# Mutations in an antibody Fv against an AsnC/Lrp ligand binding domain protein

The target was a transcription regulator AsnC/Lrp ligand binding domain-containing protein from Nitrososphaerota.

Target sequence: MEKSSVTYAPPEAAFIMINCEMGYELSVEEELRNITGITEIERTIGNYDIVAKVEVQSVKTLRDIITFKIRRIKEVRSTTTLMCIDSTLPMIAQ

Starting Fv, with each chain numbered sequentially: VH: QVQLQETGGGLVQPGASMKLSCKASGFTITSYYMYWVRQRPGQGLEWVAWIDADTGRTDYNDKVKGRATITRDTSSNTAYLQMSSLTSEDTAVYYCAREDLGFDYWGQGTTVTVSS VL: DIVLTQTPLTLPVSPGQRATISCRASQSLTDELGNYLQWYQQKPGQPPKLLVYWGSNLFSGVPARFSGSGSGTDFTLTIHPVEPEDFATYFCQQEFMTPVTFGGGTKLEIK

In silico complex, binder last:
Amino acid sequence: MEKSSVTYAPPEAAFIMINCEMGYELSVEEELRNITGITEIERTIGNYDIVAKVEVQSVKTLRDIITFKIRRIKEVRSTTTLMCIDSTLPMIAQ
Amino acid sequence: QVQLQETGGGLVQPGASMKLSCKASGFTITSYYMYWVRQRPGQGLEWVAWIDADTGRTDYNDKVKGRATITRDTSSNTAYLQMSSLTSEDTAVYYCAREDLGFDYWGQGTTVTVSS
Amino acid sequence: DIVLTQTPLTLPVSPGQRATISCRASQSLTDELGNYLQWYQQKPGQPPKLLVYWGSNLFSGVPARFSGSGSGTDFTLTIHPVEPEDFATYFCQQEFMTPVTFGGGTKLEIK
Repeated sequence: MEKSSVTYAPPEAAFIMINCEMGYELSVEEELRNITGITEIERTIGNYDIVAKVEVQSVKTLRDIITFKIRRIKEVRSTTTLMCIDSTLPMIAQ
Repeated sequence: QVQLQETGGGLVQPGASMKLSCKASGFTITSYYMYWVRQRPGQGLEWVAWIDADTGRTDYNDKVKGRATITRDTSSNTAYLQMSSLTSEDTAVYYCAREDLGFDYWGQGTTVTVSS
Repeated sequence: DIVLTQTPLTLPVSPGQRATISCRASQSLTDELGNYLQWYQQKPGQPPKLLVYWGSNLFSGVPARFSGSGSGTDFTLTIHPVEPEDFATYFCQQEFMTPVTFGGGTKLEIK
């Protein structure tokens, strides 16, 4: 338990749905696994190729991960972000 | 006071190399992406290179890739841009900028003039 | 790369009037976290200065006569009323994806 008397803000959490260039899903997944802040990654079948969960302490950090780390991956064609309503992981992880 | 100060510009010959420095004060560069952005005479702004000063990861504009190197020295809180094989297309004011909420702080720029 | 097209290239206005500067992107700069577009002011011989971040947020110390609006591919910087110190060149810049890119600029000139 963090020994601080301040009121903490809940972490920011989001699911990032990712579409990749055809045939690059595994290499994109490998690059995603090296990104600090991504806590879960799943390859999927359907409208999206990969779903990644990002957990960070601020919206600014979330935006930086998306812009400078995820969207930078050459074979990523698009991302779609679903912000978690409560930003509290146990309530959202359903 | 957040401040960025570029040095190293000047007149250079075509084909030569240059090394620009960006000394930061009032913040620690390892918390930010640091950019070099240039502006050719009478023209708009063009990014040159960036570095994630925490991890050392870099990227470069295709126009300079292969002849540019961006580095940082965390102990002196300084970023550097080294470029070789300079041509007249590289004549510009070179700015160092911090990326946070956009490019919130810029240096005053250092002018590089490549003359034949 | 995302291309930003600014219009007009030159905007003559008189002090006291409204200036409206447009930035159009080659793809959307908006996602569920908001807008990834900034506005800068640049005077001759000076570096750019940040005015607006994330489409509509005024940077610290920027006068309230500046405002940013828009979403998707279309963004606007508005200056009302224009003051004598506002005659400068204005750039938009996107941070939706790397490489970051800038608009070609709009020069605000005294009419």

All structures and binding outcomes here are computer predictions, not measurements.

## Light Leu33Asn/Asn35Tyr/Tyr36Arg/Thr98Tyr

This variant was predicted to bind far more weakly than the starting design, which remained the reference. It could not be placed reliably on the target. In the reference, light Leu33 in CDR-L1 lay against target Leu62, Arg63, Thr81 and Met83, and the backbones of light Leu33 and Asn35 hydrogen-bonded to target Arg63. Light Tyr36 also leaned on that arginine, while light Thr98 met target Phe68. A polar residue at light 33 and a positive charge at light 36 probably suited this greasy, arginine-bearing surface poorly.

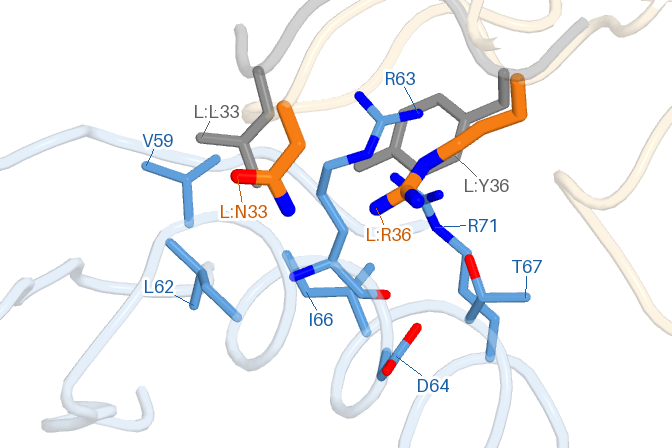
Light Leu33Asn/Tyr36Arg laid onto the reference pose near target Leu62, Arg63 and Thr67, with old side chains gray, new ones orange and target residues blue. These views use one predicted model apiece and draw its polar contacts as dashes; the text counts only contacts that most of the models share.

## Light Asp31Glu/Trp54Gln

Computed binding went down sharply, and the pair was set aside. The longer light Glu31 kept the salt bridge to target Arg71 and added a hydrogen bond to target Thr81. In CDR-L2, light Trp54 had covered target Lys60 and Arg63, whereas glutamine met only Arg63. Light Glu95 also lost its backbone hydrogen bond to target Thr67. In this setting, the losses may have outweighed the new bond.

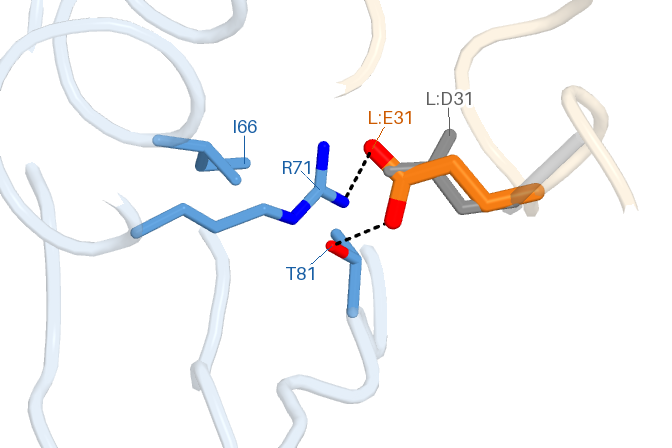
Light Asp31Glu with target Ile66, Arg71 and Thr81.

## Heavy Tyr33Leu/Glu99Gly and light Asn35His/Phe96His

These mutations were predicted to be very harmful and gave no dependable pose. Heavy Tyr33 and Glu99 had both rested against target Phe68, with Glu99 also pairing with target Lys60. Light Asn35 had bonded to target Arg63, and light Phe96 had lain against target Arg71 while bonding through its backbone to Thr67 and Arg71. With so much disturbed, no single cause could be identified.

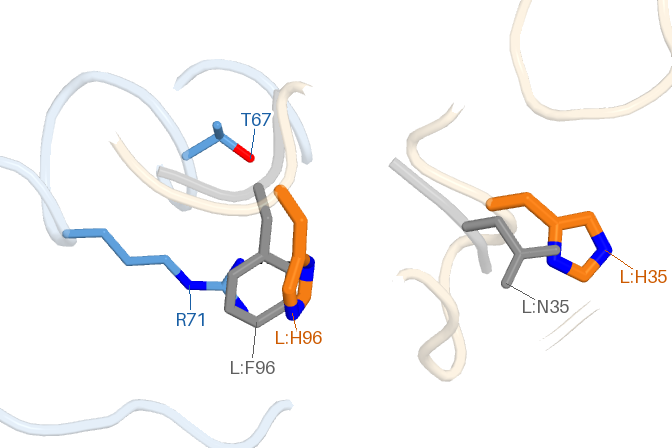
Light Phe96His/Asn35His with target Thr67 and Arg71.

## Light Leu33Gln/Tyr36Leu

Predicted binding fell steeply, and the binding mode became uncertain. Both positions had flanked target Arg63. Glutamine brought a polar amide to the patch around target Leu62 and Met83, and leucine removed an aromatic ring of the kind that often stacks with arginine. Either could have contributed.

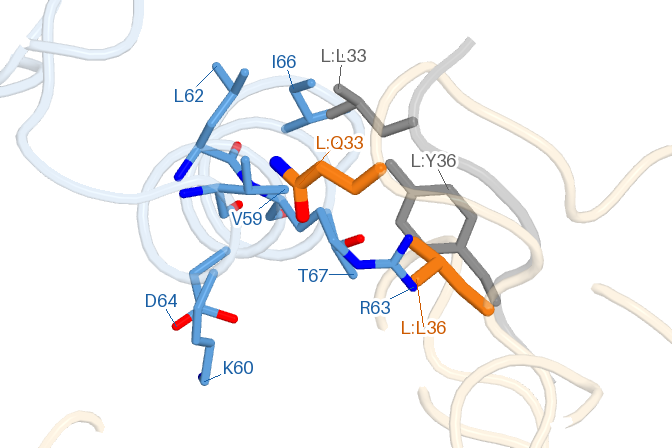
Light Leu33Gln/Tyr36Leu laid onto the reference pose near target Leu62, Arg63 and Thr67.

## Heavy Asp100Leu and light Glu32Asp

The variant was predicted to bind much more weakly, with no trustworthy placement. Heavy Asp100 in CDR-H3 had formed a salt bridge with target Lys60, which leucine cannot make. Light Glu32 had lain along target Thr80 and Thr81 and bonded to the Thr81 backbone, which the shorter aspartate may have struggled to reach.

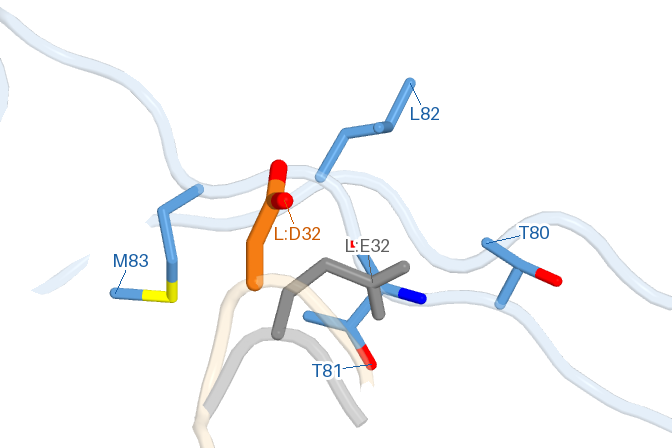
Light Glu32Asp with target Thr80, Thr81, Leu82 and Met83.

## Heavy Leu101Val and light Leu33Arg

Computed binding dropped far below the reference, and no reliable complex emerged. Heavy Leu101 had only grazed target Lys60. The light mutation was the likelier cause, since it put a long, positive side chain into a partly hydrophobic site beside target Arg63, but it was not tested alone.

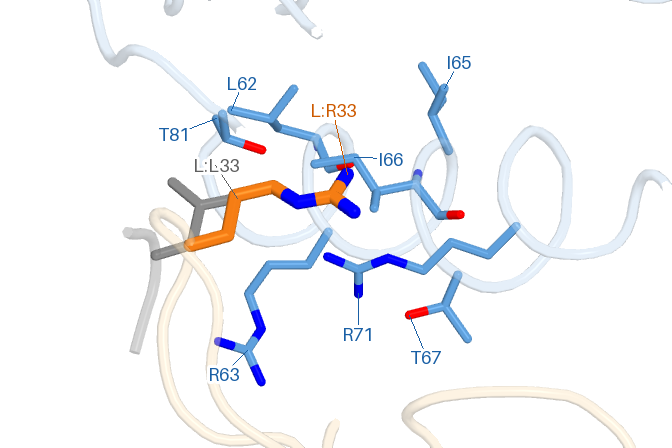
Light Leu33Arg laid onto the reference pose near target Leu62, Arg63, Ile66 and Thr81.

## Heavy Tyr33Ile and light Glu32Gln/Glu95Asn/Met97Tyr

This combination was predicted to be helpful and became the reference. In CDR-L3, light Met97 had met only target Arg71. Tyrosine kept that contact, extended to target Ser78 and hydrogen-bonded to the Thr79 backbone. Light Gln32 kept the bond to the target Thr81 backbone but moved its packing to Met83. Heavy Ile33 still met target Phe68, whereas light Asn95 largely withdrew from target Thr67 and Phe68.

The pose also shifted. Heavy Arg57 gained a salt bridge with target Glu31, and heavy Glu99 exchanged target Lys60 for Arg72, leaving its unfavorable position near target Asp64. However, heavy Asp100 came close to Asp64, and heavy Tyr35 lost its packing with target Phe68. The gain may have come from the new pose as a whole.

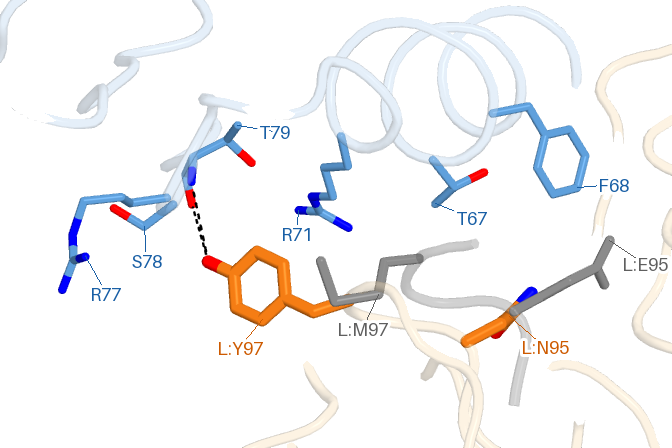
Light Met97Tyr/Glu95Asn with target Thr67, Phe68, Arg71, Ser78 and Thr79.

## Light Asp31Glu/Trp54Gln in the shifted pose

Computed binding went up, and both mutations were carried forward. As before, light Glu31 held target Arg71 and added a bond to Thr81, while light Gln54 kept only target Arg63. This time light Gln32 gained packing against target Thr81, although heavy Leu101 lost its hold on target Lys60 and light Phe96 lost a backbone bond to target Arg71.

The same pair had been very harmful in the starting design, so its predicted effect depended on the background. One possible reason was that the bond from light 95 to target Thr67 was already gone and could no longer be lost.

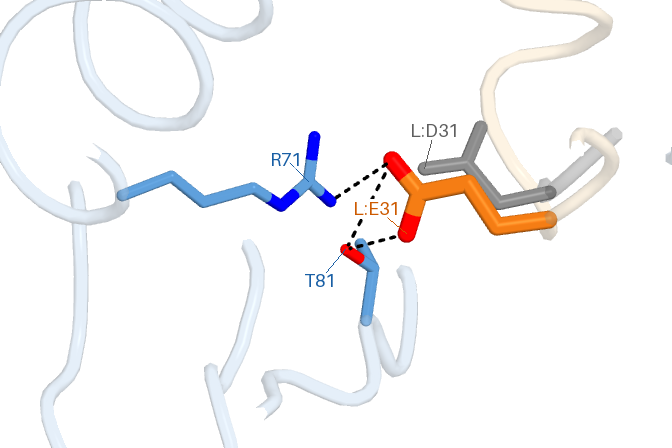
Light Asp31Glu with target Arg71 and Thr81.

## Light Phe96Leu/Tyr97Phe

The pair was predicted to be very harmful and was not kept. Light Leu96 only brushed target Arg71, and light Phe97 made no lasting contact. Phenylalanine lacks the tyrosine hydroxyl, so the bond to the target Thr79 backbone may have been what held the ring against Arg71 and Ser78. A new bond from heavy Arg57 to the target Arg72 backbone did not compensate.

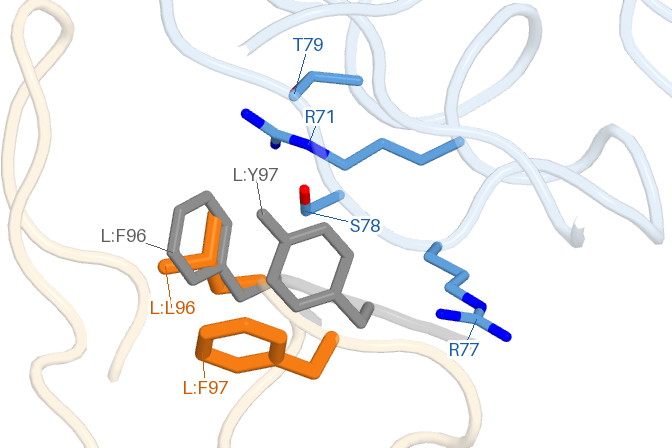
Light Tyr97Phe/Phe96Leu with target Arg71, Arg77, Ser78 and Thr79.

## Light Tyr36Gln/Tyr97Trp

This variant was predicted to bind far more weakly than the reference. Light Trp97 spread across target Arg71, Val76, Arg77 and Ser78 but lacked the Thr79 bond. Light Gln36 gave up the tyrosine's packing against target Arg63 and Thr67. Its CDR-L1 neighbors loosened too: Glu31 and Leu33 lost contacts with target Thr81, and Asn35 lost its bond to target Arg63. A larger ring and renewed contact between heavy Leu101 and target Lys60 apparently could not offset this.

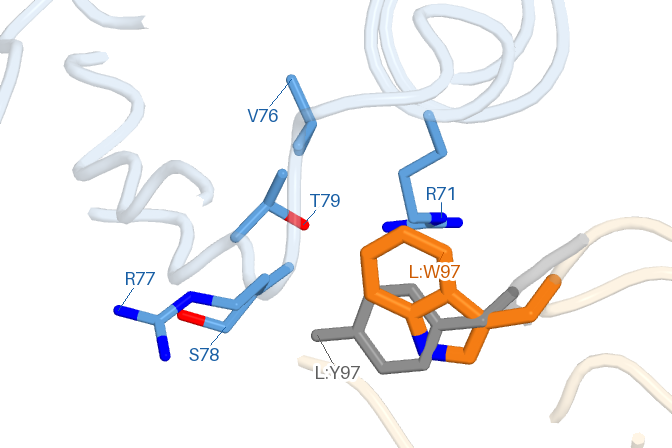
Light Tyr97Trp with target Arg71, Val76, Arg77, Ser78 and Thr79.

## Heavy Arg57Asn and light Glu31Gln/Asn35Tyr/Thr98Tyr

Computed binding went down greatly, leaving the pose unresolved. The variant neutralized the salt bridges from heavy Arg57 to target Glu31 and from light Glu31 to target Arg71, a plausible cause. It also placed bulky rings at light 35, whose backbone had bonded to target Arg63, and light 98, which had skimmed target Arg71 and Arg72.

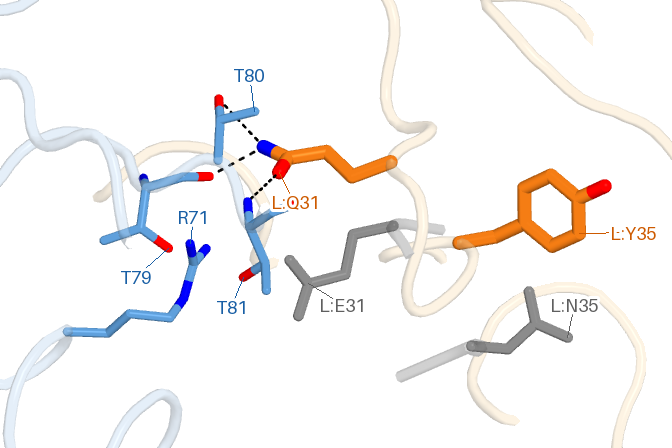
Light Glu31Gln/Asn35Tyr with target Arg71, Thr79, Thr80 and Thr81.

## Heavy Phe103Leu and light Val100Gln

The variant was predicted to bind more tightly and became the reference. Contacts at the mutated sites did not explain this: heavy 103 in CDR-H3 made no persistent target contact, and light 100 in CDR-L3 only grazed target Arg72, both before and after. Elsewhere, heavy Asp54 gained a salt bridge with target Lys69, heavy Arg57 settled against target Ile73, and light Tyr36 bonded to target Arg71. The mutations may have acted indirectly, by adjusting how the loops sat.

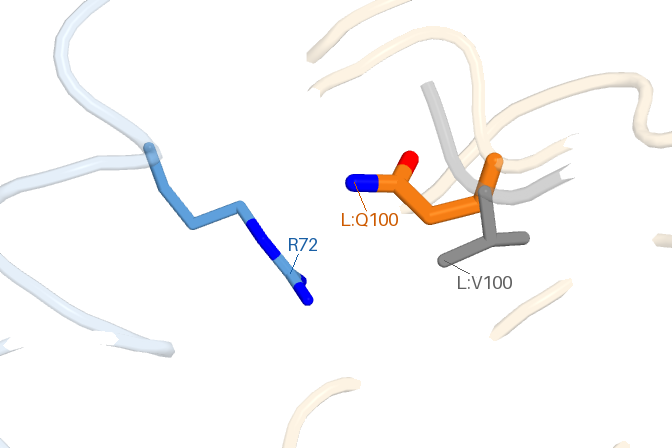
Light Val100Gln with target Arg72.

## Heavy Ile33Lys and light Gly34Lys/Phe96Trp/Tyr97Pro

These mutations were predicted to be highly harmful, and no credible pose was found. Heavy Ile33 had lain against target Phe68 and Arg72, and light Gly34 had sat close to target Arg63, so both lysines risked charge repulsion. Light Trp96 enlarged the ring beside target Arg71, while proline removed the light Tyr97 side chain that had reached target Ser78 and Thr79.

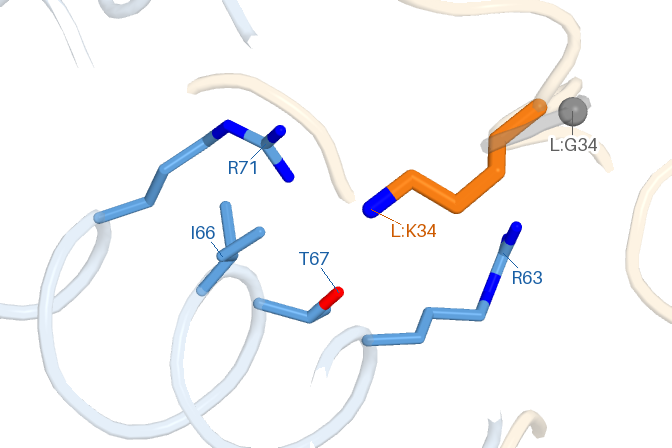
Light Gly34Lys laid onto the reference pose near target Arg63, Ile66, Thr67 and Arg71.

## Heavy Asp54Leu and light Thr98Asn

Predicted binding fell far below the reference, with no well-defined complex. Leucine removed the charge with which heavy Asp54 in CDR-H2 had paired with target Lys69. That seemed the likelier cause, since light Thr98 had only brushed target Arg72, although an effect on CDR-L3 shape remained possible.

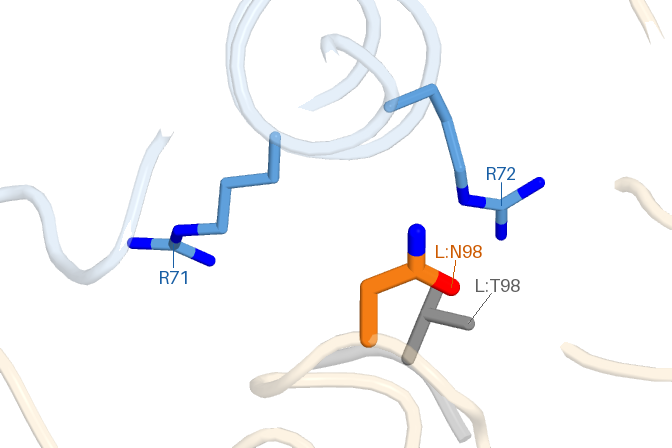
Light Thr98Asn with target Arg71 and Arg72.

## Heavy Ile33Leu and light Glu31Ala/Leu33Phe/Gly34Ala

Computed binding went down markedly, and the variant could not be positioned with confidence. Light Ala31 could make neither the salt bridge to target Arg71 nor the bond to Thr81. Light Phe33 and Ala34 added bulk near target Arg63 and may have crowded CDR-L1, while heavy Leu33 changed the branching beside target Phe68 and Arg72.

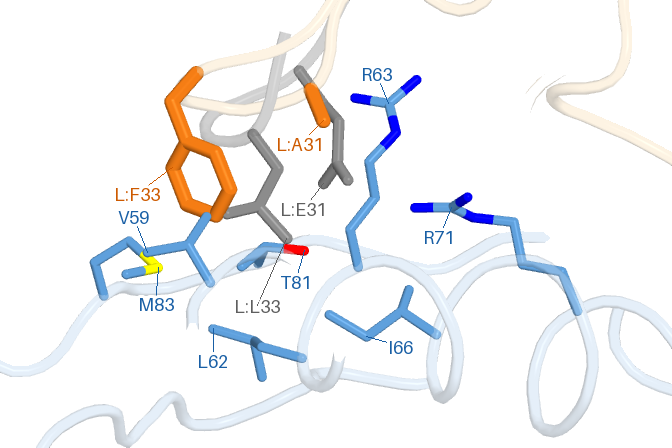
Light Leu33Phe/Glu31Ala laid onto the reference pose near target Leu62, Arg63, Arg71, Thr81 and Met83.

## Heavy Asp100Phe and light Tyr36Ile/Phe96Leu/Tyr97Pro

This variant was predicted to bind much more weakly and had no reliable pose. It removed the light-chain aromatic rings around target Arg71, along with the hydrogen bonding of light Tyr36 and Tyr97. Heavy Phe100 eliminated a like charge near target Asp64, but also the partner of target Lys60.

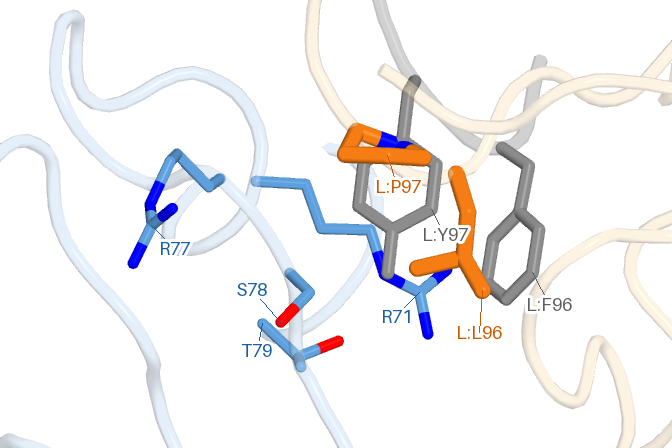
Light Tyr97Pro/Phe96Leu with target Arg71, Arg77, Ser78 and Thr79.

## Heavy Tyr35Ile and light Leu33Ile/Phe96Lys/Tyr97Ala

The set was predicted to be very harmful, and its placement was uncertain. Light Lys96 put a positive charge where a ring had met target Arg71, and light Ala97 was probably too short to reach target Thr79. Any cost of reshaping light 33 beside target Leu62 and Met83, or of replacing heavy Tyr35 at the fringe of target Arg72, could not be separated.

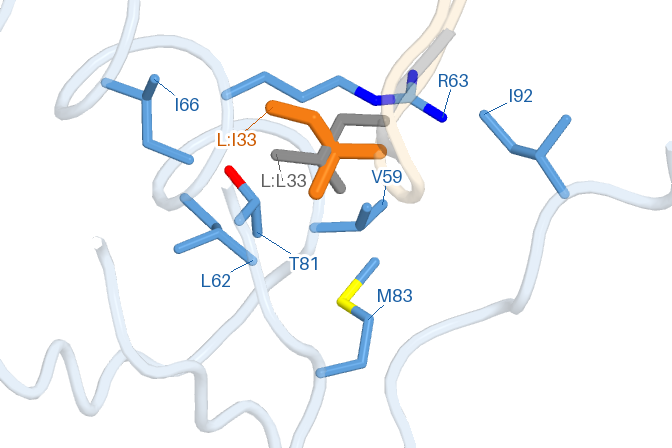
Light Leu33Ile with target Leu62, Arg63, Ile66, Thr81 and Met83.

## Light Phe96Glu/Tyr97Gln

Computed binding went down steeply, and the reference was retained. Light Glu96 gained a salt bridge and a backbone bond to target Arg71, and heavy Tyr35 bonded to target Arg72. However, light Gln97 made no stable contact, light Asn35 and Tyr36 released target Arg63, and heavy Ile33 left target Arg72. Charge pairing with Arg71 apparently could not replace what the aromatic pair had supplied.

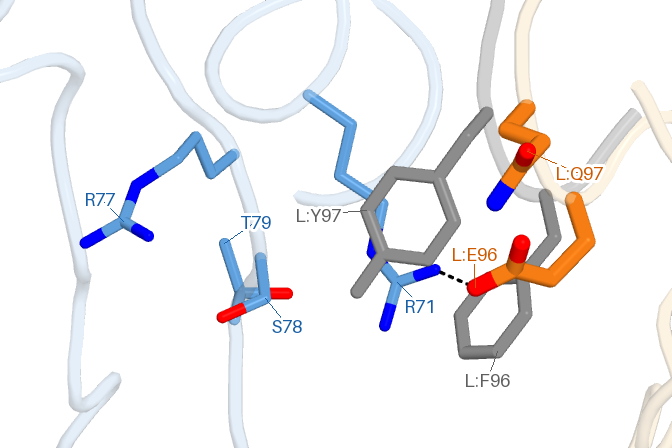
Light Tyr97Gln/Phe96Glu with target Arg71, Arg77, Ser78 and Thr79.

## The final design and what the predictions favor

The best design carried heavy Tyr33Ile/Phe103Leu and light Asp31Glu/Glu32Gln/Trp54Gln/Glu95Asn/Met97Tyr/Val100Gln. It had a confidently modelled interface and was predicted to bind far more tightly than the starting design.

Final sequence: VH: QVQLQETGGGLVQPGASMKLSCKASGFTITSYIMYWVRQRPGQGLEWVAWIDADTGRTDYNDKVKGRATITRDTSSNTAYLQMSSLTSEDTAVYYCAREDLGLDYWGQGTTVTVSS VL: DIVLTQTPLTLPVSPGQRATISCRASQSLTEQLGNYLQWYQQKPGQPPKLLVYQGSNLFSGVPARFSGSGSGTDFTLTIHPVEPEDFATYFCQQNFYTPQTFGGGTKLEIK

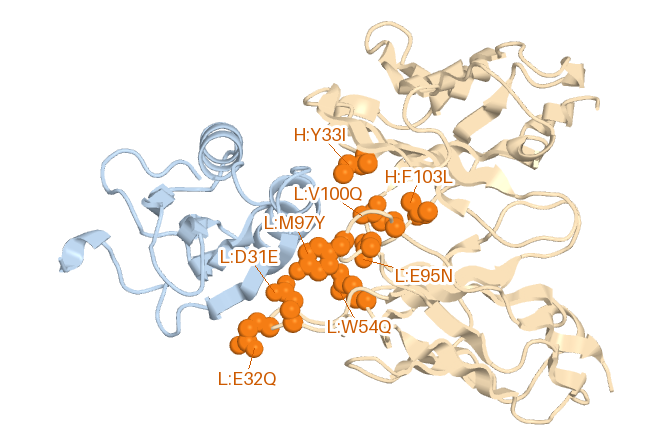
The final complex, with the target pale blue, the binder pale orange and side chains that differ from the start as orange spheres.

Because mutations were always combined, preferences at single positions remain inferences. Around target Arg71, the predictions favor aromatic packing from light Phe96 and Tyr97, a hydrogen bond from light Tyr36 and a salt bridge from light Glu31. Tyrosine at light 97 also reached the target Thr79 backbone, a bond not seen with methionine, phenylalanine, tryptophan or glutamine. At target Leu62, Arg63, Thr81 and Met83, they favor leucine at light 33, supported by light Gln32, Asn35 and Tyr36. Every variant that replaced that leucine, even with isoleucine, had much lower computed binding.

On the heavy chain, the predictions favor hydrophobic packing from Ile33 and Trp50 at the target Phe68/Arg72 patch, together with complementary charges. Heavy Asp52 and Asp54 paired with target Lys69, heavy Glu99 with target Arg72, heavy Asp100 with target Lys60, and heavy Arg57 with target Glu31. They argue against removing these charges, adding positive residues beside target Arg63, Arg71 or Arg72, and giving up the light-chain rings, even in exchange for a salt bridge.